Designing a minibinder against a cobalamin-binding domain

The chemical problem at this site was to cover a greasy helical surface while satisfying the polar side chains and backbone groups around it, which lose their water when a binder arrives. The target was a cobalamin B12-binding domain-containing protein from Actinomycetes, possibly just one domain of it. All structures and binding effects here were inferred by computation, not observed.

Target sequence: MNVYETGGTRPTALLAGPPSDAHTWNLLYLQLLMTELGWQVSNLGPCTPVRLLVAESARCAPDLVVISTVNGHGYHEGLTLIRSLRREAHLRDTPIVVGGKLGIDGPDDGSRLKRLRDAGYDDVFDGDGQVPRFQVLLDSLRHHARRQASPAPAVR

Starting binder: MTEEERAIRARIEAWIREGLERIERGELRLAQEILERAERLAATVDDSEISPFLSRLKRLLDEHRARRAANGEDPDA

The two are predicted to dock like this:
């Protein structure tokens, strides 16, 4: 337990690679980054089955779900994944984002990114140069979570 | 990449993850030992892709030590 966390709640995140992506170092990079920014991260690893992601999110009620993929198939798999996740009542309002190398084929004027957002992702971080924008999101969500946690502890 | 090199990279990854868990639990001396072990193993391969991860783990560890020192606690407990 971290001493700085005794007086309040840290924001929590689930971090996962989708079922078809075996890459691990992208997840570790994000885990290190998010931890430096004050987040408590549960890294579920590569090739995370959808049912595991659903079960873990129900157990820990994370403030954010982060899907990271770099195998080039992220658009199609990302659509399938978010549709499954948003069918779960406990994930209806949870922020869920996806990023990495999403495998967007050709120049289709951002319609695929829009489809991902319309399907239920709160944000999409495709390609290089997205880390600063992701950090802004993390800071915003962390600040919001601290405000929500300021009220008195829950009644037993 | 050879099977040996792949195995070495996987072990370093696992140690970085364990180091993070130790830092989260406040076990900063154990985290330091893990970091040093990972650094020694990384030195046996081309560590150019690994070095940034080790640097981040070290920064996290140093930050937690500094917070403990500022609170009058043993920074290496």
């Amino acid at each position: 337990m971290n001493v700085y966390e005794t007086g309040g709640t840290r924001p929590t995140a689930l971090l996962a690679g989708p079922p078809s992506d075996a890459h691990t170092w992208n997840l570790l990079y994000l885990q290190l980054l998010m931890t430096e920014l004050g987040w408590q991260v549960s890294n579920l690893g590569p090739c995370t089955p959808v049912r595991l992601l659903v079960a873990e999110s129900a157990r820990c009620a994370p403030d954010l779900v982060v899907i990271s993929t770099v195998n080039g198939h992220g658009y199609h798999e990302g659509l399938t994944l978010i549709r499954s996740l948003r069918r779960e009542a406990h994930l209806r309002d949870t922020p869920i984002v996806v990023g990495g190398k999403l495998g967007i084929d050709g120049p289709d004027d951002g319609s695929r990114l829009k489809r991902l957002r319309d399907a239920g992702y709160d944000d999409v971080f495709d390609g290089d140069g997205q880390v600063p924008r992701f950090q802004v999101l993390l800071d915003s969500l962390r600040h919001h979570a601290r405000r929500q946690a300021s009220p008195a502890p829950a009644v037993r | 990449m050879t099977e040996e090199e792949r195995a070495i990279r996987a072990r370093i990854e696992a140690w970085i993850r364990e180091g993070l868990e130790r830092i989260e639990r406040g076990e900063l001396r154990l985290a330091q030992e893990i970091l040093e072990r990972a650094e020694r193993l990384a030195a046996t391969v081309d560590d150019s892709e690994i070095s940034p991860f080790l640097s981040r783990l070290k920064r996290l560890l140093d930050e937690h030590r500094a917070r403990r020192a500022a609170n009058g606690e043993d920074p290496d407990a």

This 77-residue minibinder faced the target with its first and third helices. Each variant carried substitutions in the binder and was compared with the baseline, the best design up to that point.

1. With glutamate 13 to glutamine and glutamate 24 to glutamine, both in the first helix, the complex was predicted to be more stable. Gln13 kept a hydrogen bond to the target's Thr24 but lost some packing. Position 24 traded a salt bridge with the target's Arg10 for hydrogen bonds to its Thr35 and Val41 backbone. An amide donates hydrogen bonds where a carboxylate cannot, which may have helped, although neither substitution was tested alone. This became the baseline.

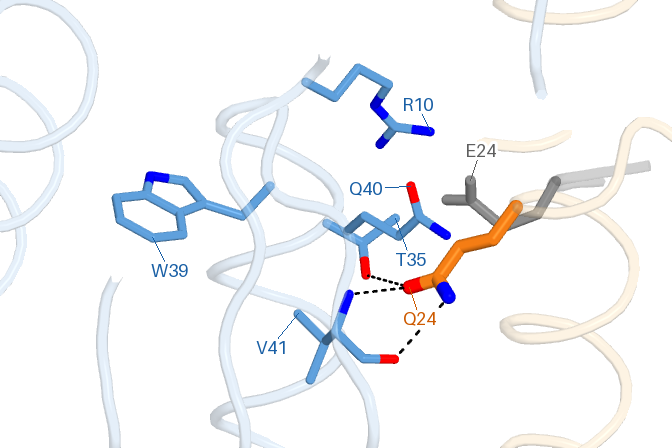
Glutamate 24 to glutamine, with the old side chain gray, the new one orange, and target residues including Arg10, Thr35 and Val41 blue. Throughout, dashed lines are the polar contacts of just the one model drawn; the text counts only contacts that most of the models share.

2. Glutamine 24 to aspartate, phenylalanine 53 to isoleucine, arginine 56 to methionine and histidine 64 to leucine were evaluated together, and predicted binding was far looser. The binder shifted, and its shorter Asp24 lost the glutamine's hydrogen bonds. In the third helix, Ile53 missed the target's Leu28, while Met56 gained hydrophobic contacts but surrendered a salt bridge to the target's Glu36.

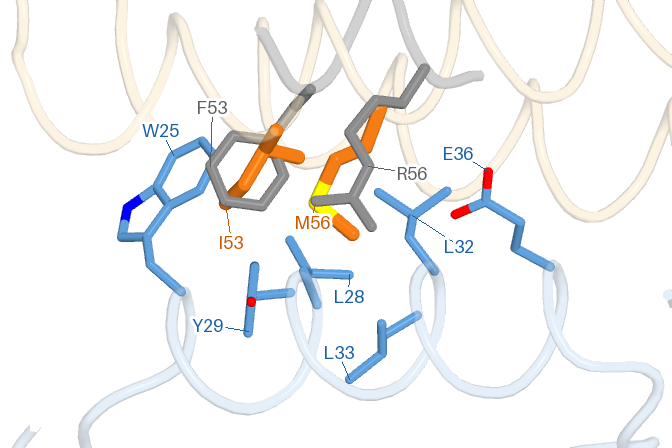
Phenylalanine 53 to isoleucine and arginine 56 to methionine, near the target's Leu28, Leu32 and Glu36.

3. For phenylalanine 53 to methionine, the computed verdict was that binding worsened. Methionine touched the same target residues, Trp25, Leu28, Tyr29 and Leu32, but the binder's Arg17 lost its hold on the target's Asn43. A flat, rigid ring probably seated against this patch better than a flexible chain.

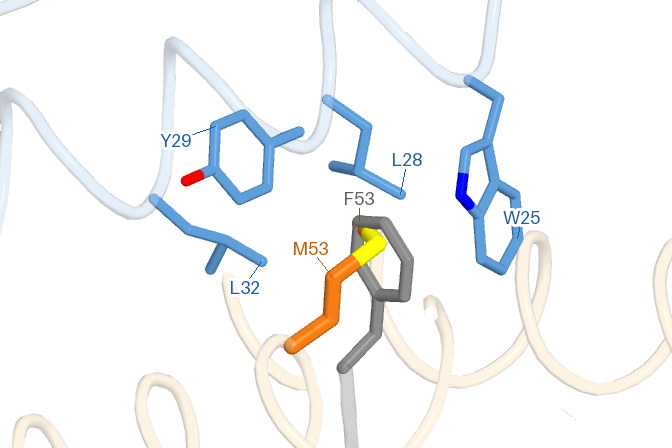
Phenylalanine 53 to methionine, beside the target's Trp25, Leu28, Tyr29 and Leu32.

4. Once arginine 17 to glutamine, phenylalanine 53 to leucine, histidine 64 to tyrosine and arginine 68 to methionine were introduced, predicted binding became far weaker. Leu53 kept the ring's partners, and Tyr64 hydrogen-bonded to the target's Arg10. However, the first helix lost both its backbone hydrogen bonds, from position 17 to the target's Asn43 and from position 24 to its Val41.

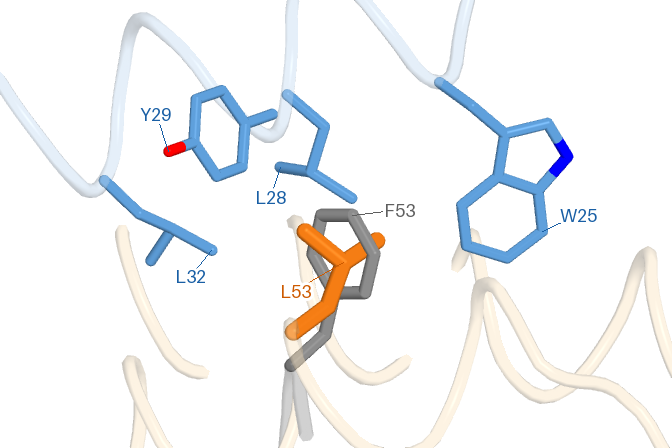
Phenylalanine 53 to leucine, with the target's Trp25, Leu28, Tyr29 and Leu32.

5. Given arginine 17 to leucine and arginine 56 to glutamine, the modelled complex was far less stable. The binder could not be placed reliably, so its new contacts were unknown. One arginine had bonded to the target's Asn43 backbone and the other to its Glu36, and losing a polar anchor on each helix may have been too much.

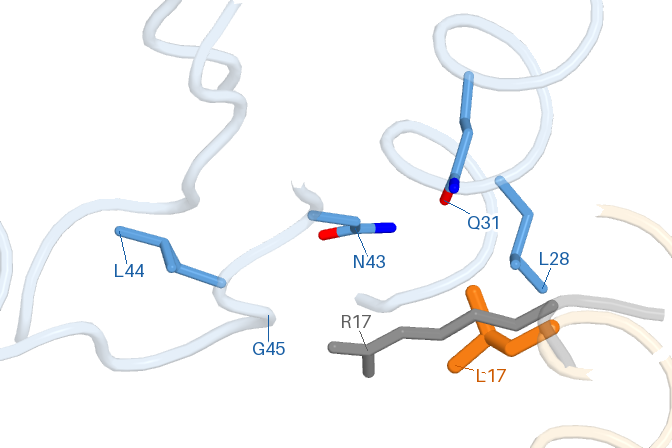
Arginine 17 to leucine, near the target's Leu28, Gln31 and Asn43.

6. Next came glutamine 13 to glutamate, serine 51 to valine, phenylalanine 53 to leucine and leucine 54 to tyrosine, giving a looser predicted binder than the baseline. Glu13 kept the glutamine's contacts, and positions 51 and 54 stayed off the target. The binder moved, and its Leu53 no longer reached the target's Leu32, perhaps because leucine covers less surface than the ring.

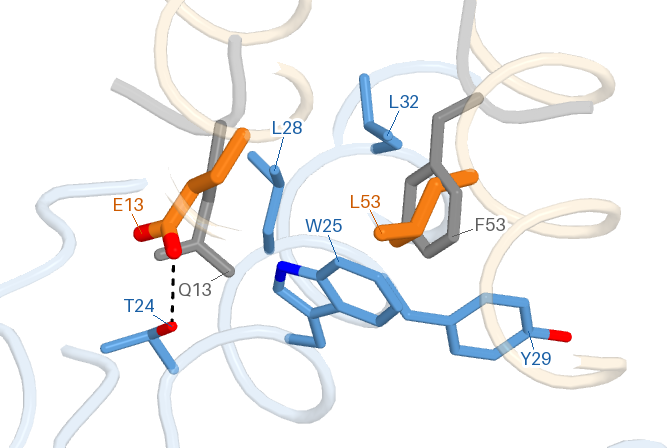
Phenylalanine 53 to leucine and glutamine 13 to glutamate, near the target's Thr24, Trp25 and Leu32.

7. For arginine 17 to phenylalanine alone, predicted binding worsened. The ring still lay against the target's Asn43 but had no donor for its backbone, and the binder's Gln24 lost its bond to the target's Thr35. Packing apparently could not replace arginine's hydrogen bond.

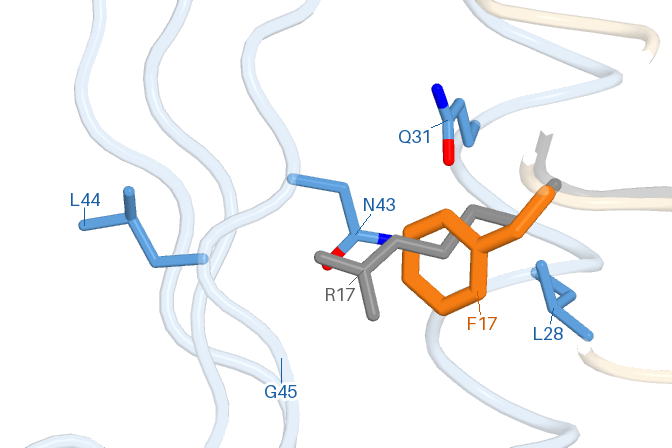
Arginine 17 to phenylalanine, beside the target's Leu28, Gln31 and Asn43.

8. After arginine 17 to threonine, isoleucine 23 to tyrosine, phenylalanine 53 to isoleucine and glutamate 73 to valine, the binder was expected to be weaker. Tyr23 gained contact with the target's Thr35, but the short Thr17 fell away from its Asn43, and Ile53 again missed its Leu28. Added packing around the target's Trp25 did not appear to compensate.

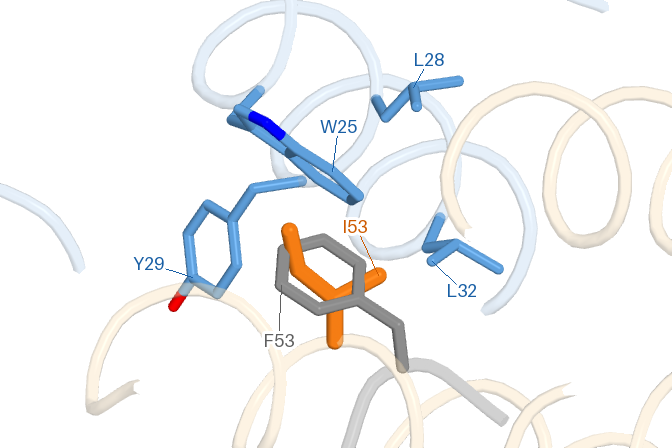
Phenylalanine 53 to isoleucine, facing the target's Trp25, Leu28, Tyr29 and Leu32.

9. With arginine 11 to glutamine, leucine 20 to isoleucine, valine 45 to isoleucine and glutamate 49 to glutamine, the complex was predicted to be more stable. Of these, only position 20, in the first helix, made steady contact, still with the target's Gln31, Leu32 and Thr35. Elsewhere, the binder's Gln24 and Ile50 gained packing against the target's Thr35 and Trp25, respectively. The fit may have become snugger, but no single substitution could be credited. All four entered the baseline.

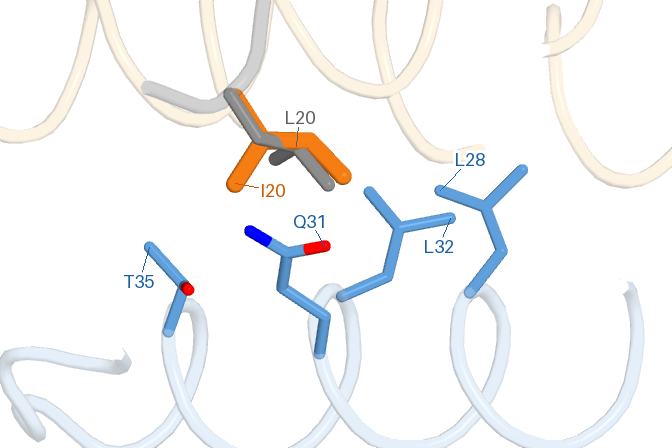
Leucine 20 to isoleucine, against the target's Gln31, Leu32 and Thr35.

10. Isoleucine 16 to proline and arginine 17 to tyrosine were evaluated as a pair, and computed binding was far looser. No dependable arrangement of the complex emerged. Ile16 had rested on the target's Trp25 and Leu28. Proline, lacking a backbone NH, may have disrupted the first helix just where the arginine anchor was also removed.

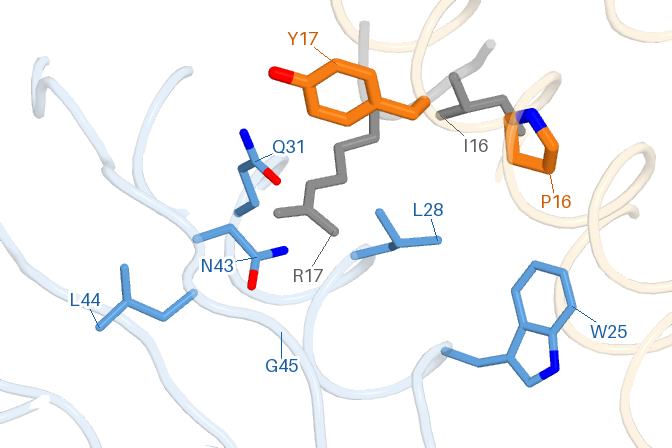
Isoleucine 16 to proline and arginine 17 to tyrosine, near the target's Trp25, Leu28 and Asn43.

11. For arginine 9 to aspartate, the predicted verdict was improved binding. This first-helix position only grazed the target's Trp25, before and after, so its own contacts did not explain the gain. The effect may have been indirect, since the binder's Gln13 and Arg17 now packed against the target's Leu28, and its Arg56 against the target's Leu32. This became the baseline.

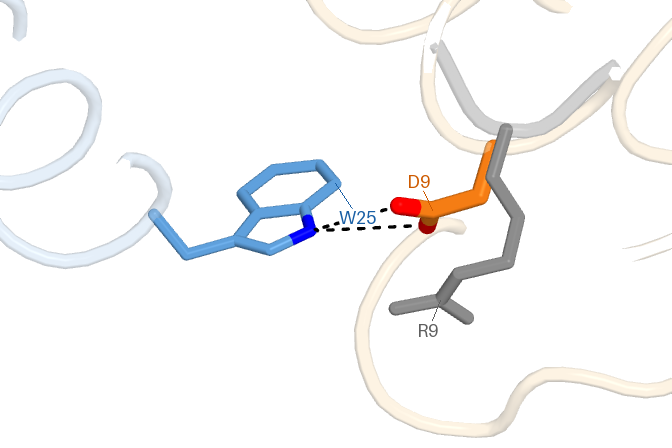
Arginine 9 to aspartate, near the target's Trp25.

12. Once isoleucine 16 to threonine, arginine 17 to phenylalanine, isoleucine 50 to alanine and phenylalanine 53 to methionine were introduced, modelled binding became weaker. All four kept their packing partners, but Thr16 and Ala50 offered the target's Trp25 less hydrophobic surface. Hydrogen bonds to the target's Thr24 and Asn43 backbone also disappeared.

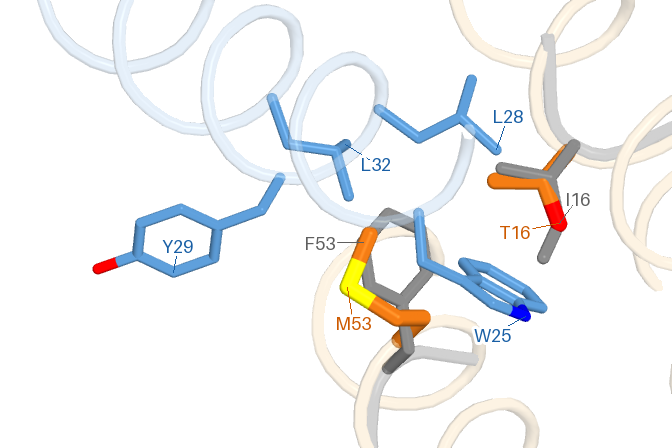
Phenylalanine 53 to methionine and isoleucine 16 to threonine, around the target's Trp25 and Leu28.

13. With phenylalanine 53 to methionine alone on this later baseline, the complex was predicted to be less stable. Methionine again reached all the ring's partners, but this time the binder's Gln24 lost contacts with the target's Thr35, Gln40 and Val41. The ring may therefore have helped position the whole binder.

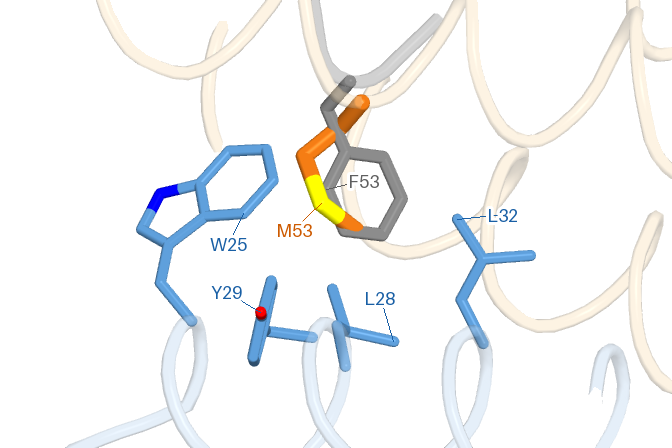
Phenylalanine 53 to methionine, among the target's Trp25, Leu28, Tyr29 and Leu32.

14. Histidine 64 to glutamate was evaluated next, and the result was a far looser predicted binder. This third-helix position, previously without a steady partner, formed a salt bridge with the target's Arg10. Meanwhile the binder's Arg17, Arg56 and Leu60 each lost some packing. The new ion pair may have come at the expense of the central fit, though the contacts did not fully explain so large a drop.

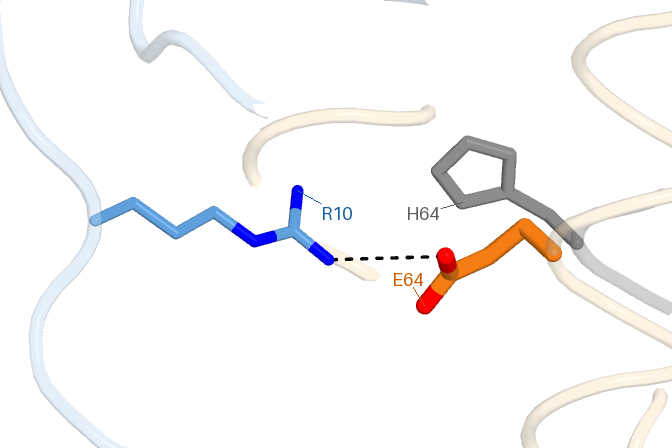
Histidine 64 to glutamate, with the target's Arg10.

15. For glutamine 11 to lysine, aspartate 46 to proline, glutamine 49 to glutamate and phenylalanine 53 to leucine, computed binding worsened greatly. Lys11 and the loop residue Pro46 stayed off the target, and Leu53 kept the ring's partners. Glu49 brought a charge against the target's Trp25, while the binder's Ile16 lost that tryptophan and its Ile20 lost the target's Thr35. The cost could not be assigned to one substitution.

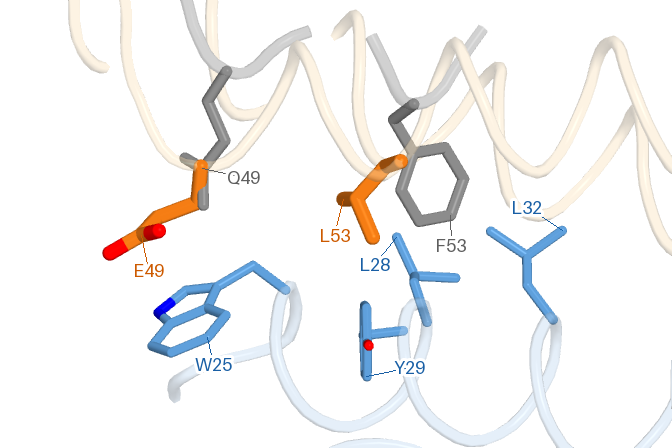
Phenylalanine 53 to leucine and glutamine 49 to glutamate, near the target's Trp25 and Tyr29.

16. After arginine 17 to phenylalanine and glutamate 63 to serine, the binder was predicted to be far weaker. Phe17 touched the target's Leu28, Gln31 and Asn43 but again lacked the backbone hydrogen bond, and the binder's Arg56 and Leu60 lost packing. Position 63 had no steady partner in either form, so its share was unclear.

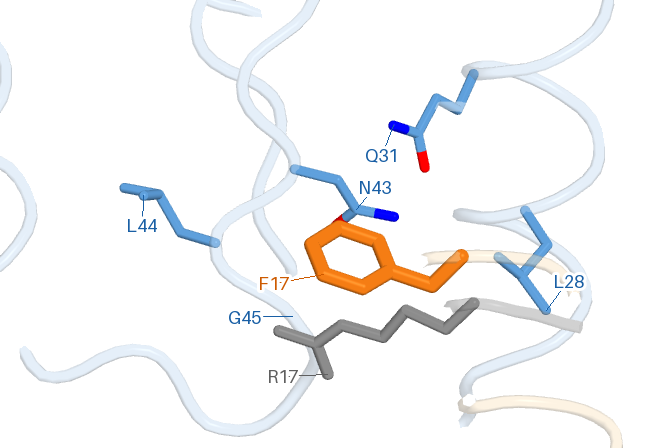
Arginine 17 to phenylalanine, among the target's Leu28, Gln31 and Asn43.

17. With arginine 67 to glutamate, the complex was expected to be about as stable as before. Arg67, late in the third helix, had no steady contact, and glutamate merely brushed the target's Glu5. The position was probably too peripheral for charge reversal to matter, and the baseline stayed.

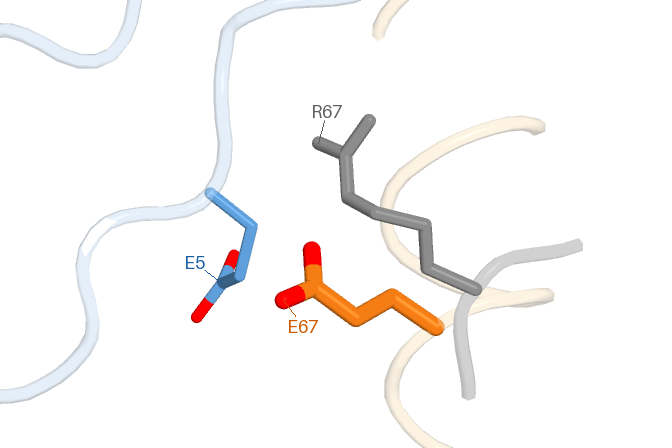
Arginine 67 to glutamate, near the target's Glu5.

The best design was variant 11, which included the substitutions of variants 1 and 9. Its interface was modelled with confidence, and its predicted binding was far better than that of the starting design.

Final binder: MTEEERAIDAQIQAWIREGIERIQRGELRLAQEILERAERLAATIDDSQISPFLSRLKRLLDEHRARRAANGEDPDA

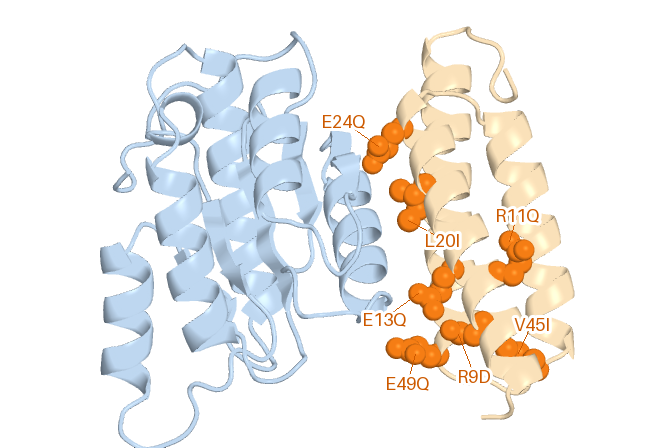
The final complex, with the target pale blue, the binder pale orange, and side chains that differ from the start as orange spheres.

The predictions favored a hydrophobic center held between polar anchors. The target's Trp25, Leu28, Tyr29 and Leu32 were best covered by the binder's aromatic Phe53, with isoleucines at 16, 20 and 50 and Leu60 extending the packing. Around this center, the binder's Arg17 donated a hydrogen bond to the target's Asn43 backbone, its Gln24 amide engaged the target's Thr35 and Val41 backbone, its Gln13 bonded to the target's Thr24, and its Arg56 paired with the target's Glu36. Only Phe53 and Arg17 among these were tested by single substitutions, so their support was firmest. Aspartate was preferred to arginine at binder position 9, perhaps indirectly.

The predictions argued against replacing the ring at binder position 53 with an aliphatic chain, giving up the arginine at 17, or placing glutamate at 64, and, less directly, against proline at 16. They favored keeping the central packing and backbone hydrogen bonds intact over adding contacts at the rim.